# Designing a minibinder against the UPF0102 protein CMD01_03510

The target was CMD01_03510, a UPF0102 family protein from Bacteroidota, or possibly one domain of it. The site spanned a helix face, the neighbouring strand and nearby loops, and the binder was an 82-residue helical miniprotein.

Target sequence: MEKRINIGQKGEDFAIDYLQKNGYTIVERNWRFKKYEIDIIAHKDHQICFIEVKTRAVNTLVQAKNALSTLQEKRILTAANSYLQLHEIDLDPRFDLIAITNHQNSLTLEHIKNAFYPTID

Starting binder: DDDDDDDDDDRERKERQFLGYYRFYQILLRQNGRIYQELLERARRNGRSAEELMEIYREFIEKNEEFGELFRELVRDIFEEQ

Co-folded model of the target and the binder:
């Protein structure tokens, strides 16, 4: 009865499904350039979103203010800048985090838009 | 004695990289300003202490310094060969 679950792959699939259901078009999945990678690149409206997917083992909403470390911020900015120039994209950039929490019976998802600092909205 | 066309292409690429990072930097500063302006407004409406207001301001300044350091590192990497 028990399914074997690859948590990392299932988390990314869950994030992709969420994004598509919320009107995003997936442009890249696991994009790599030199030593950098971006988990998901998607667009919606006039924005291109560079999205990091993280799996959380415990409820960690208290740490939303520091969703990305400074090192992670530098890595995603470097990767995003290179992507935009390689593809000559003229969309407004946005940097997001999708946090996947694995509860015993289900996955839940928090989409943190503008993840360098939590929005107040 | 140098190939000016190659130097112009490299300079233009570095300029585009700089402008891309500068655009990101402006976005981050604007968002940080919006967030802390809202936090300060809420604190004032709720009659928070001077100490609480100073902590909000300190966090705002600290975050701007972090973004500034990040931007300078990214720009340094463009124009320096390591």
């Amino acid at each position: 009865m028990e399914k074997r679950i690859n948590i990392g792959q299932k988390g990314e699939d869950f994030a992709i499904d969420y994004l598509q259901k919320n009107g995003y078009t997936i442009v890249e999945r696991n994009w790599r350039f030199k030593k950098y990678e971006i988990d998901i690149i998607a667009h919606k409206d006039h924005q291109i979103c560079f999205i990091e997917v993280k799996t959380r083992a415990v409820n960690t909403l208290v740490q939303a203010k520091n969703a990305l470390s400074t090192l992670q911020e530098k890595r995603i900015l470097t990767a995003a800048n290179s992507y935009l120039q390689l593809h000559e994209i003229d969309l407004d950039p946005r940097f997001d985090l999708i946090a996947i929490t694995n509860h015993q019976n289900s996955l839940t998802l928090e989409h943190i838009k503008n993840a360098f600092y939590p929005t107040i909205d | 004695d140098d190939d000016d066309d190659d130097d112009d292409d490299d300079r233009e690429r570095k300029e585009r990289q700089f402008l891309g990072y500068y655009r990101f930097y402006q976005i981050l500063l604007r968002q940080n300003g919006r967030i802390y302006q809202e936090l300060l407004e809420r604190a004032r409406r709720n009659g928070r202490s001077a100490e609480e207001l100073m902590e909000i301001y300190r966090e705002f300044i600290e975050k701007n310094e972090e973004f500034g350091e990040l931007f300078r590192e990214l720009v340094r990497d463009i124009f320096e060969e390591q």

All structures and binding effects here were computed, and none is an experimental finding. Each candidate was built from the best design so far and compared with it.

## The contacts along both binder helices

The first candidate, Leu28 to Phe with Glu38 to Asn, left predicted binding about level. On the first helix, Leu28 had touched target Phe116, and the ring also reached target Leu77, Phe95 and Tyr117. However, binder position 38 lost target Ile120 and binder Phe67 lost Phe116, so gains and losses may have cancelled. Neither swap was kept.

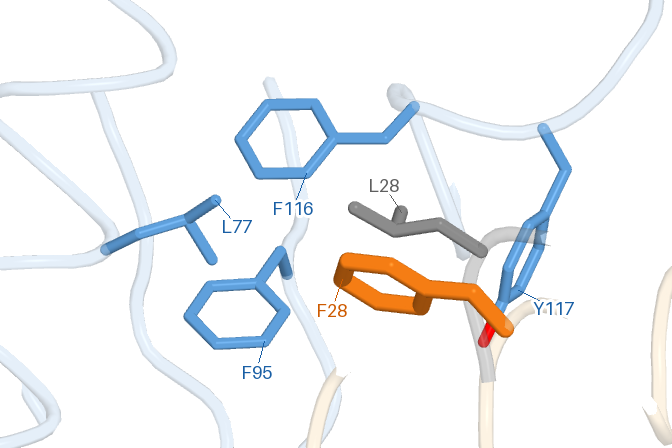
Leu28 to Phe beside target Leu77, Phe95, Phe116 and Tyr117, with the old side chain gray, the new one orange and target residues blue. Only one of the repeated predictions is pictured each time, with dashes for its possible hydrogen bonds; the description keeps to bonds found in a majority of the models.

The Ile27 to Asn and Phe67 to Ile variant was predicted to bind far less tightly and was dropped. Asn27 still lay against target Pro93, but second-helix Ile67 only grazed target Tyr117, whereas Phe67 had rested on Phe116. Losing nonpolar surface at either position could have been responsible.

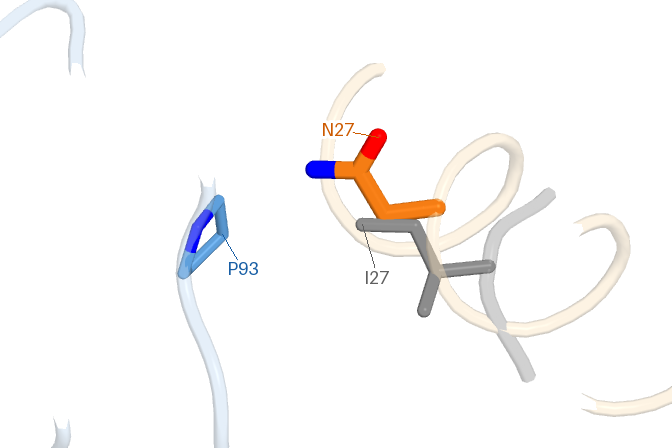
Ile27 to Asn beside target Pro93.

Arg23 to Gly with Ile27 to Glu made the binder much worse in the predictions, with no reliable placement, and was discarded. The pair removed a salt bridge to target Asp92 and replaced the hydrophobic partner of target Pro93. Glycine can weaken a helix, and glutamate may have been unwelcome near Asp92.

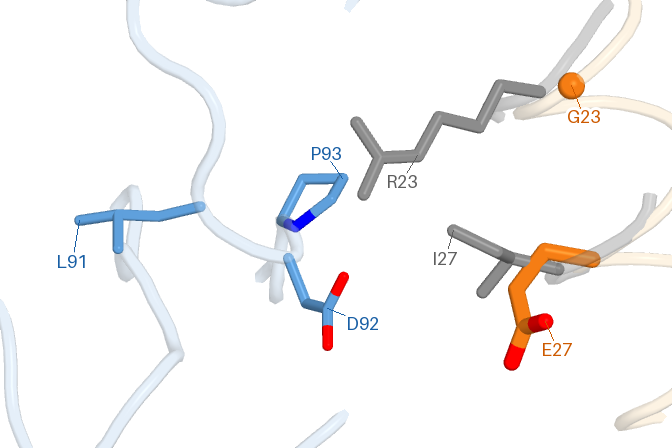
Arg23 to Gly and Ile27 to Glu, overlaid on the earlier pose, with target Leu91, Asp92 and Pro93.

Carrying Tyr21 to Ser and Ile35 to Phe, the next candidate outperformed the best design so far in predicted binding and replaced it. Tyr21 had leaned on target Thr78 and Asn81, while the small serine hydrogen-bonded to target Asn81 and Gln85. Position 35 kept target Tyr117 and traded Ile120 for Pro118. The pose also shifted, bringing binder Leu28 and Phe67 onto target Leu77, so neither swap could claim the gain alone.

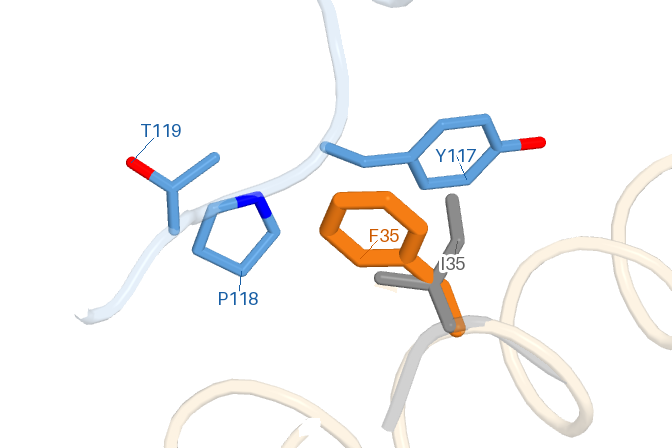
Ile35 to Phe, with the old binder overlaid on the new pose, beside target Tyr117, Pro118 and Thr119.

Introducing Asp77 to Leu and Glu81 to Leu produced a large predicted loss, and both were rejected. Binder Asp77, on the second helix, had been paired with target Lys35, while binder Glu81 sat in a loop without a lasting contact. The complex could no longer be modelled with confidence, perhaps because leucine cannot form that salt bridge.

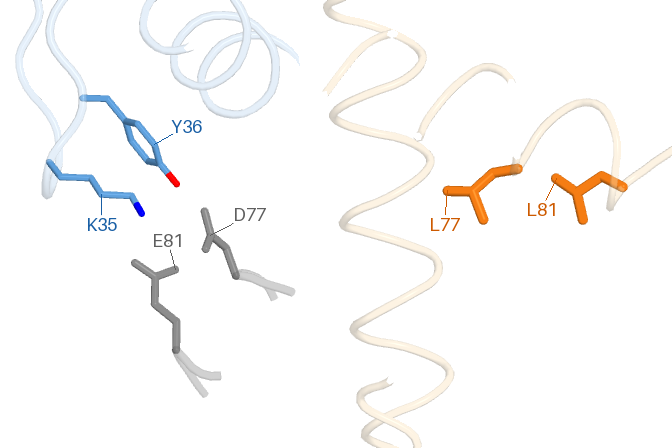
Asp77 to Leu and Glu81 to Leu, overlaid on the earlier pose, with target Lys35 and Tyr36.

## Around the target helix and the Tyr117 loop

With Gln17 to Thr and Phe24 to Asn, predicted binding worsened sharply and the placement became uncertain, so neither stayed. Binder Gln17 had only brushed target Gln85, but Phe24 had nestled among target Leu77, Asn81, Leu84 and Phe95. Putting a small amide in that mostly hydrophobic patch was the likelier cause.

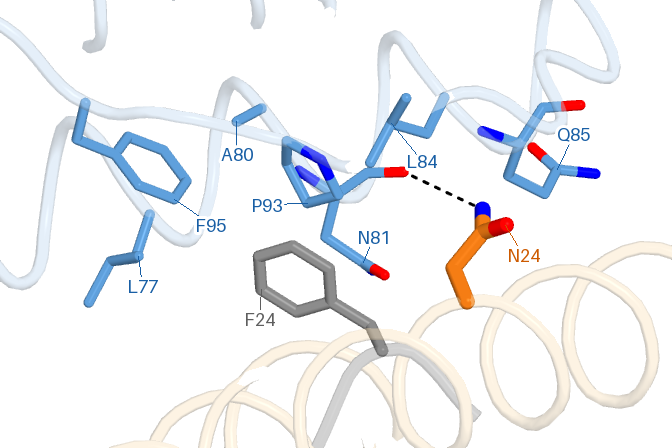
Phe24 to Asn among target Leu77, Ala80, Asn81, Leu84, Gln85, Pro93 and Phe95.

The Arg30 to Lys and Leu70 to Gln variant was expected to bind less tightly and was set aside. Binder position 30 made no stable contact either way. Binder Leu70 had covered target Leu77, whereas glutamine lay against target Lys74, and binder Ser21 lost its bond to target Gln85. This suggested that position 70 needed a nonpolar side chain.

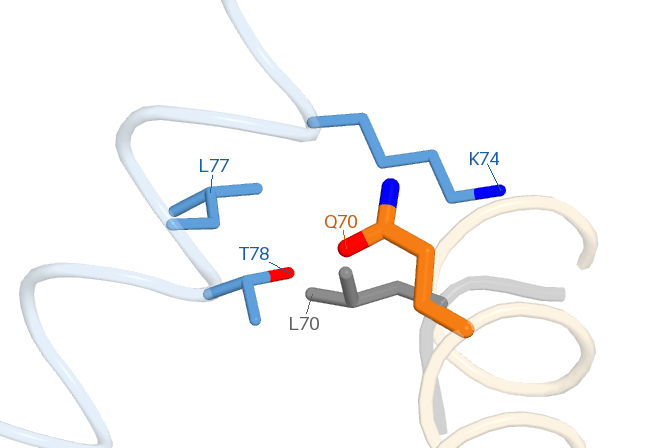
Leu70 to Gln beside target Lys74, Leu77 and Thr78.

Lys63 to Glu with Leu74 to Gly made modelled binding far worse, left no dependable pose and was dropped. Binder Lys63 had formed a salt bridge with target Glu73 and a hydrogen bond to the backbone of target Phe116. Binder Leu74 had rested on target Thr78 and Asn81. Charge reversal, lost packing and a floppier helix were all plausible causes.

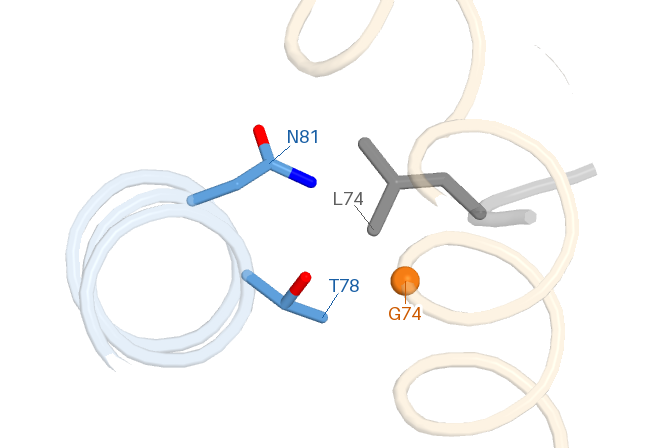
Leu74 to Gly beside target Thr78 and Asn81.

A candidate carrying Phe35 to Leu and Arg42 to Met fell far short in predicted binding and was discarded. Binder Phe35 had lain against target Tyr117 and Pro118, while Arg42 had only skimmed target Asp121. No trustworthy pose emerged, and these contacts did not readily explain so large a drop.

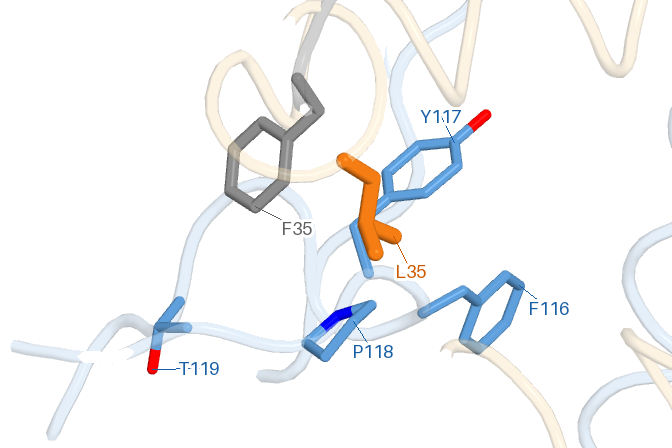
Phe35 to Leu, overlaid on the earlier pose, with target Phe116, Tyr117, Pro118 and Thr119.

Introducing Glu66 to Gln and Phe67 to His produced a predicted gain, and this became the best design so far. Glutamine removed a negative charge close to target Glu73. Histidine gave up the phenylalanine's contact with target Tyr117 but kept Leu77 and hydrogen-bonded to Glu73, which suited a spot where nonpolar and acidic surfaces met. Binder Asn32 and Tyr36 also engaged Tyr117.

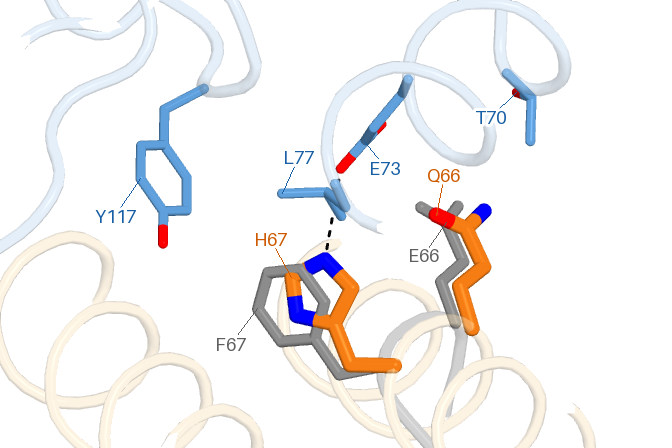
Phe67 to His and Glu66 to Gln near target Thr70, Glu73, Leu77 and Tyr117.

## The rim of the site and its polar contacts

With Arg23 to Leu and Ile27 to Met, predicted binding held, and the best design so far stood. Methionine kept the contact with target Pro93, while leucine gave up the arginine's salt bridge, by then to target Asp90. That bridge looked dispensable, although a new one between binder Arg48 and target Asp121 may have compensated.

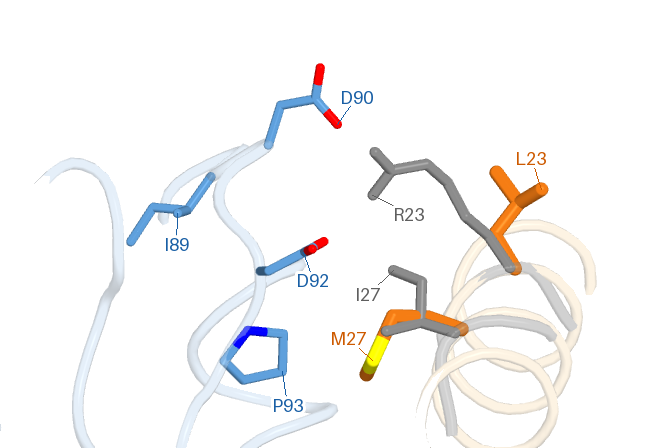
Ile27 to Met and Arg23 to Leu near target Ile89, Asp90, Asp92 and Pro93.

The Arg16 to His and Ser21 to Asn variant was expected to bind about as tightly and was not adopted. Binder position 16 stayed at the fringe of target Gln85. Asn21 bonded to target Asn81 and Gln85 just as serine had, suggesting that either small polar residue suited those amides.

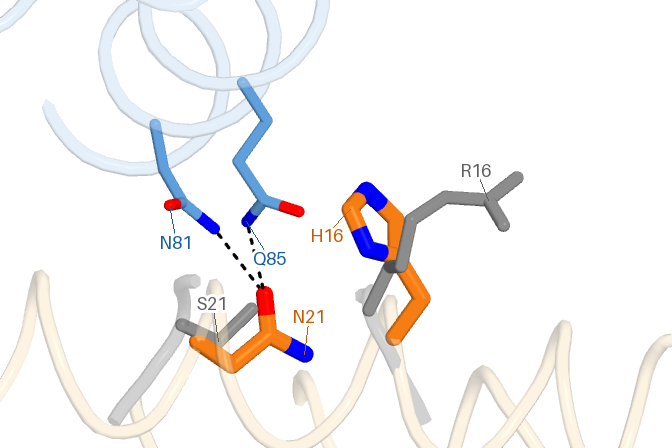
Ser21 to Asn and Arg16 to His beside target Asn81 and Gln85.

Asn32 to Ala with Arg48 to Lys made no real difference to modelled binding and was not carried forward. Binder position 48, in a loop, had no lasting contact either way. Ala32 still touched target Tyr117 without the asparagine's hydrogen bonds, and binder His67 lost its bond to target Glu73. Those bonds apparently were not essential.

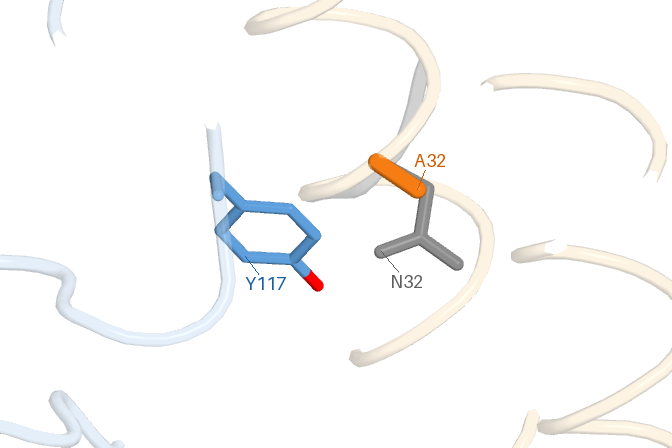
Asn32 to Ala beside target Tyr117.

Carrying the reversions Phe35 to Ile and Gln66 to Glu, the next candidate matched the best design so far in predicted binding without replacing it. Ile35 kept target Tyr117 but lost Pro118, and Glu66 again sat near the like charge of target Glu73. This hinted that Ser21 and His67 mattered more in the earlier gains, though neither was tested alone.

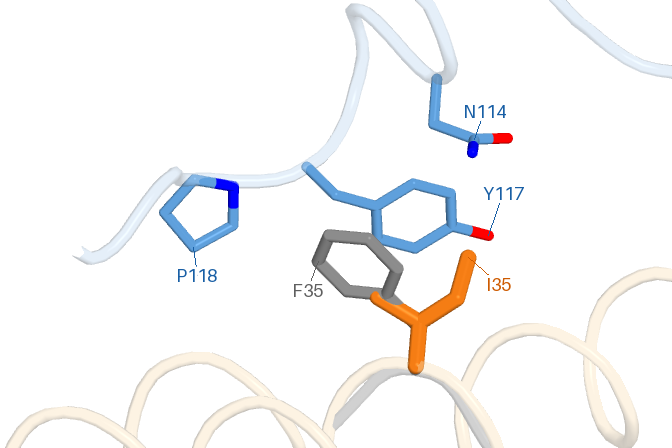
Phe35 to Ile beside target Asn114, Tyr117 and Pro118.

Introducing Ser21 to Gln and Glu73 to Trp produced a large predicted loss, with no credible pose, and the pair was rejected. Binder Glu73 had formed a salt bridge with target Lys74, which tryptophan cannot do. Glutamine may also have been too long to copy the serine's bonds to target Asn81 and Gln85.

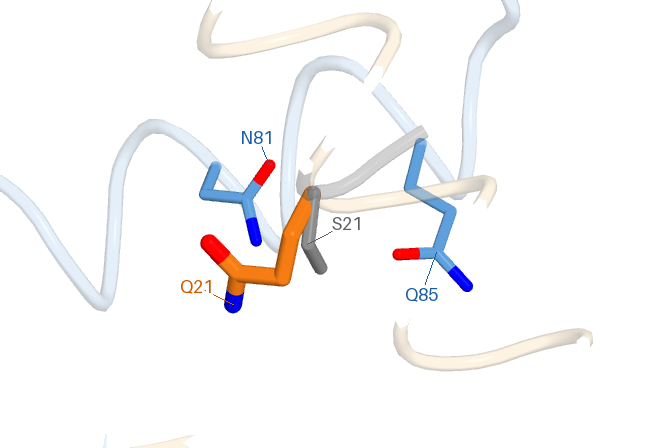
Ser21 to Gln beside target Asn81 and Gln85.

With Ile27 to Gln and Glu59 to Lys, predicted binding held steady, and neither was kept. Gln27 only skirted target Leu91, Asp92 and Pro93, and binder position 59 lost a faint contact with target Pro118. Close hydrophobic contact with Pro93 therefore seemed optional, which cast more suspicion on Ile67 in the earlier Asn27 candidate.

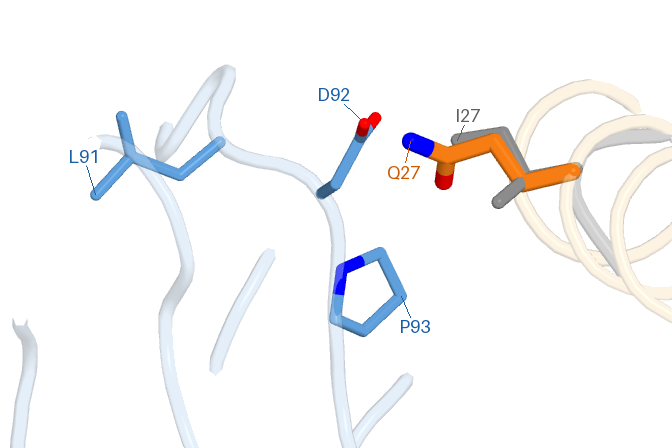
Ile27 to Gln beside target Leu91, Asp92 and Pro93.

The Lys63 to Phe and Leu74 to Arg variant was predicted to bind far less tightly and was dropped. Phe63 lay against target Phe116 and Tyr117 but lacked the lysine's salt bridge and backbone hydrogen bond. Arg74 only grazed target Asn81, and binder Phe24 and Leu28 came off target Leu77. Added aromatic contact apparently could not offset those losses.

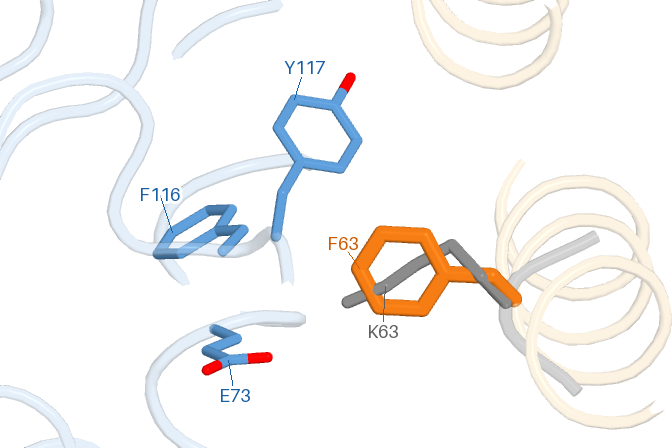
Lys63 to Phe beside target Glu73, Phe116 and Tyr117.

Gln31 to Phe with Gln66 to Leu made modelled binding much worse, left the pose unresolved and was discarded. Binder Gln31 had hydrogen-bonded to the backbone of target Pro93, while Gln66 had lightly touched target Thr70 and Glu73. Both swaps put greasy side chains beside polar groups, a possible reason for the drop.

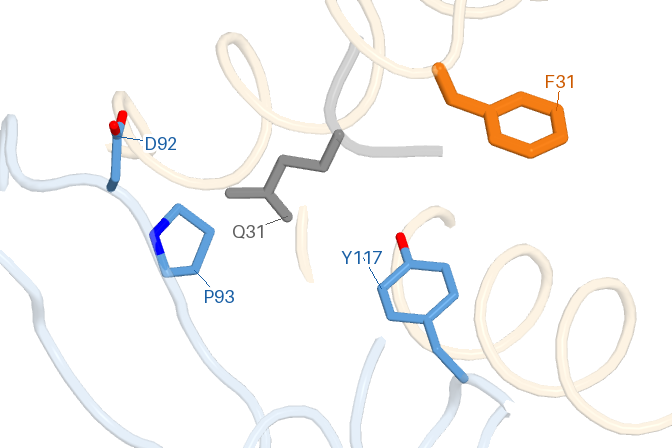
Gln31 to Phe, overlaid on the earlier pose, with target Asp92, Pro93 and Tyr117.

## The whole interface

The overall best design carried Tyr21 to Ser, Ile35 to Phe, Glu66 to Gln and Phe67 to His. It was predicted to bind far better than the starting binder, with a confidently modelled interface.

Final binder: DDDDDDDDDDRERKERQFLGSYRFYQILLRQNGRFYQELLERARRNGRSAEELMEIYREFIEKNEQHGELFRELVRDIFEEQ

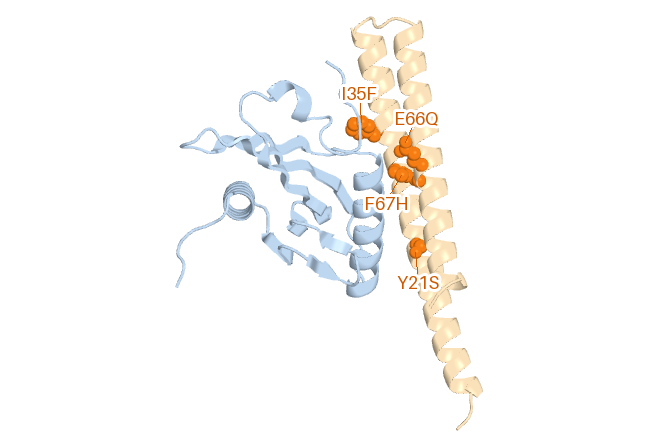
The final complex, with the target pale blue, the binder pale orange and the side chains that differ from the start as orange spheres.

Since swaps came in pairs, the lessons for single positions remained inferences. The predictions favored a hydrophobic centre, with binder Phe24, Leu28 and Leu70 around target Leu77, and Phe or Ile at binder position 35 against target Tyr117. Around that centre, they favored Ser or Asn at position 21 for target Asn81 and Gln85, Gln31 for the target Pro93 backbone, and Lys63 and His67 facing target Glu73. Binder positions 23, 27 and 32 tolerated some change.

The predictions argued against polar replacements at binder positions 24 and 70, glycine in the helices, and replacing Lys63 or Leu74. They also disfavored trading binder Gln31, Glu73 or Asp77 for hydrophobic side chains.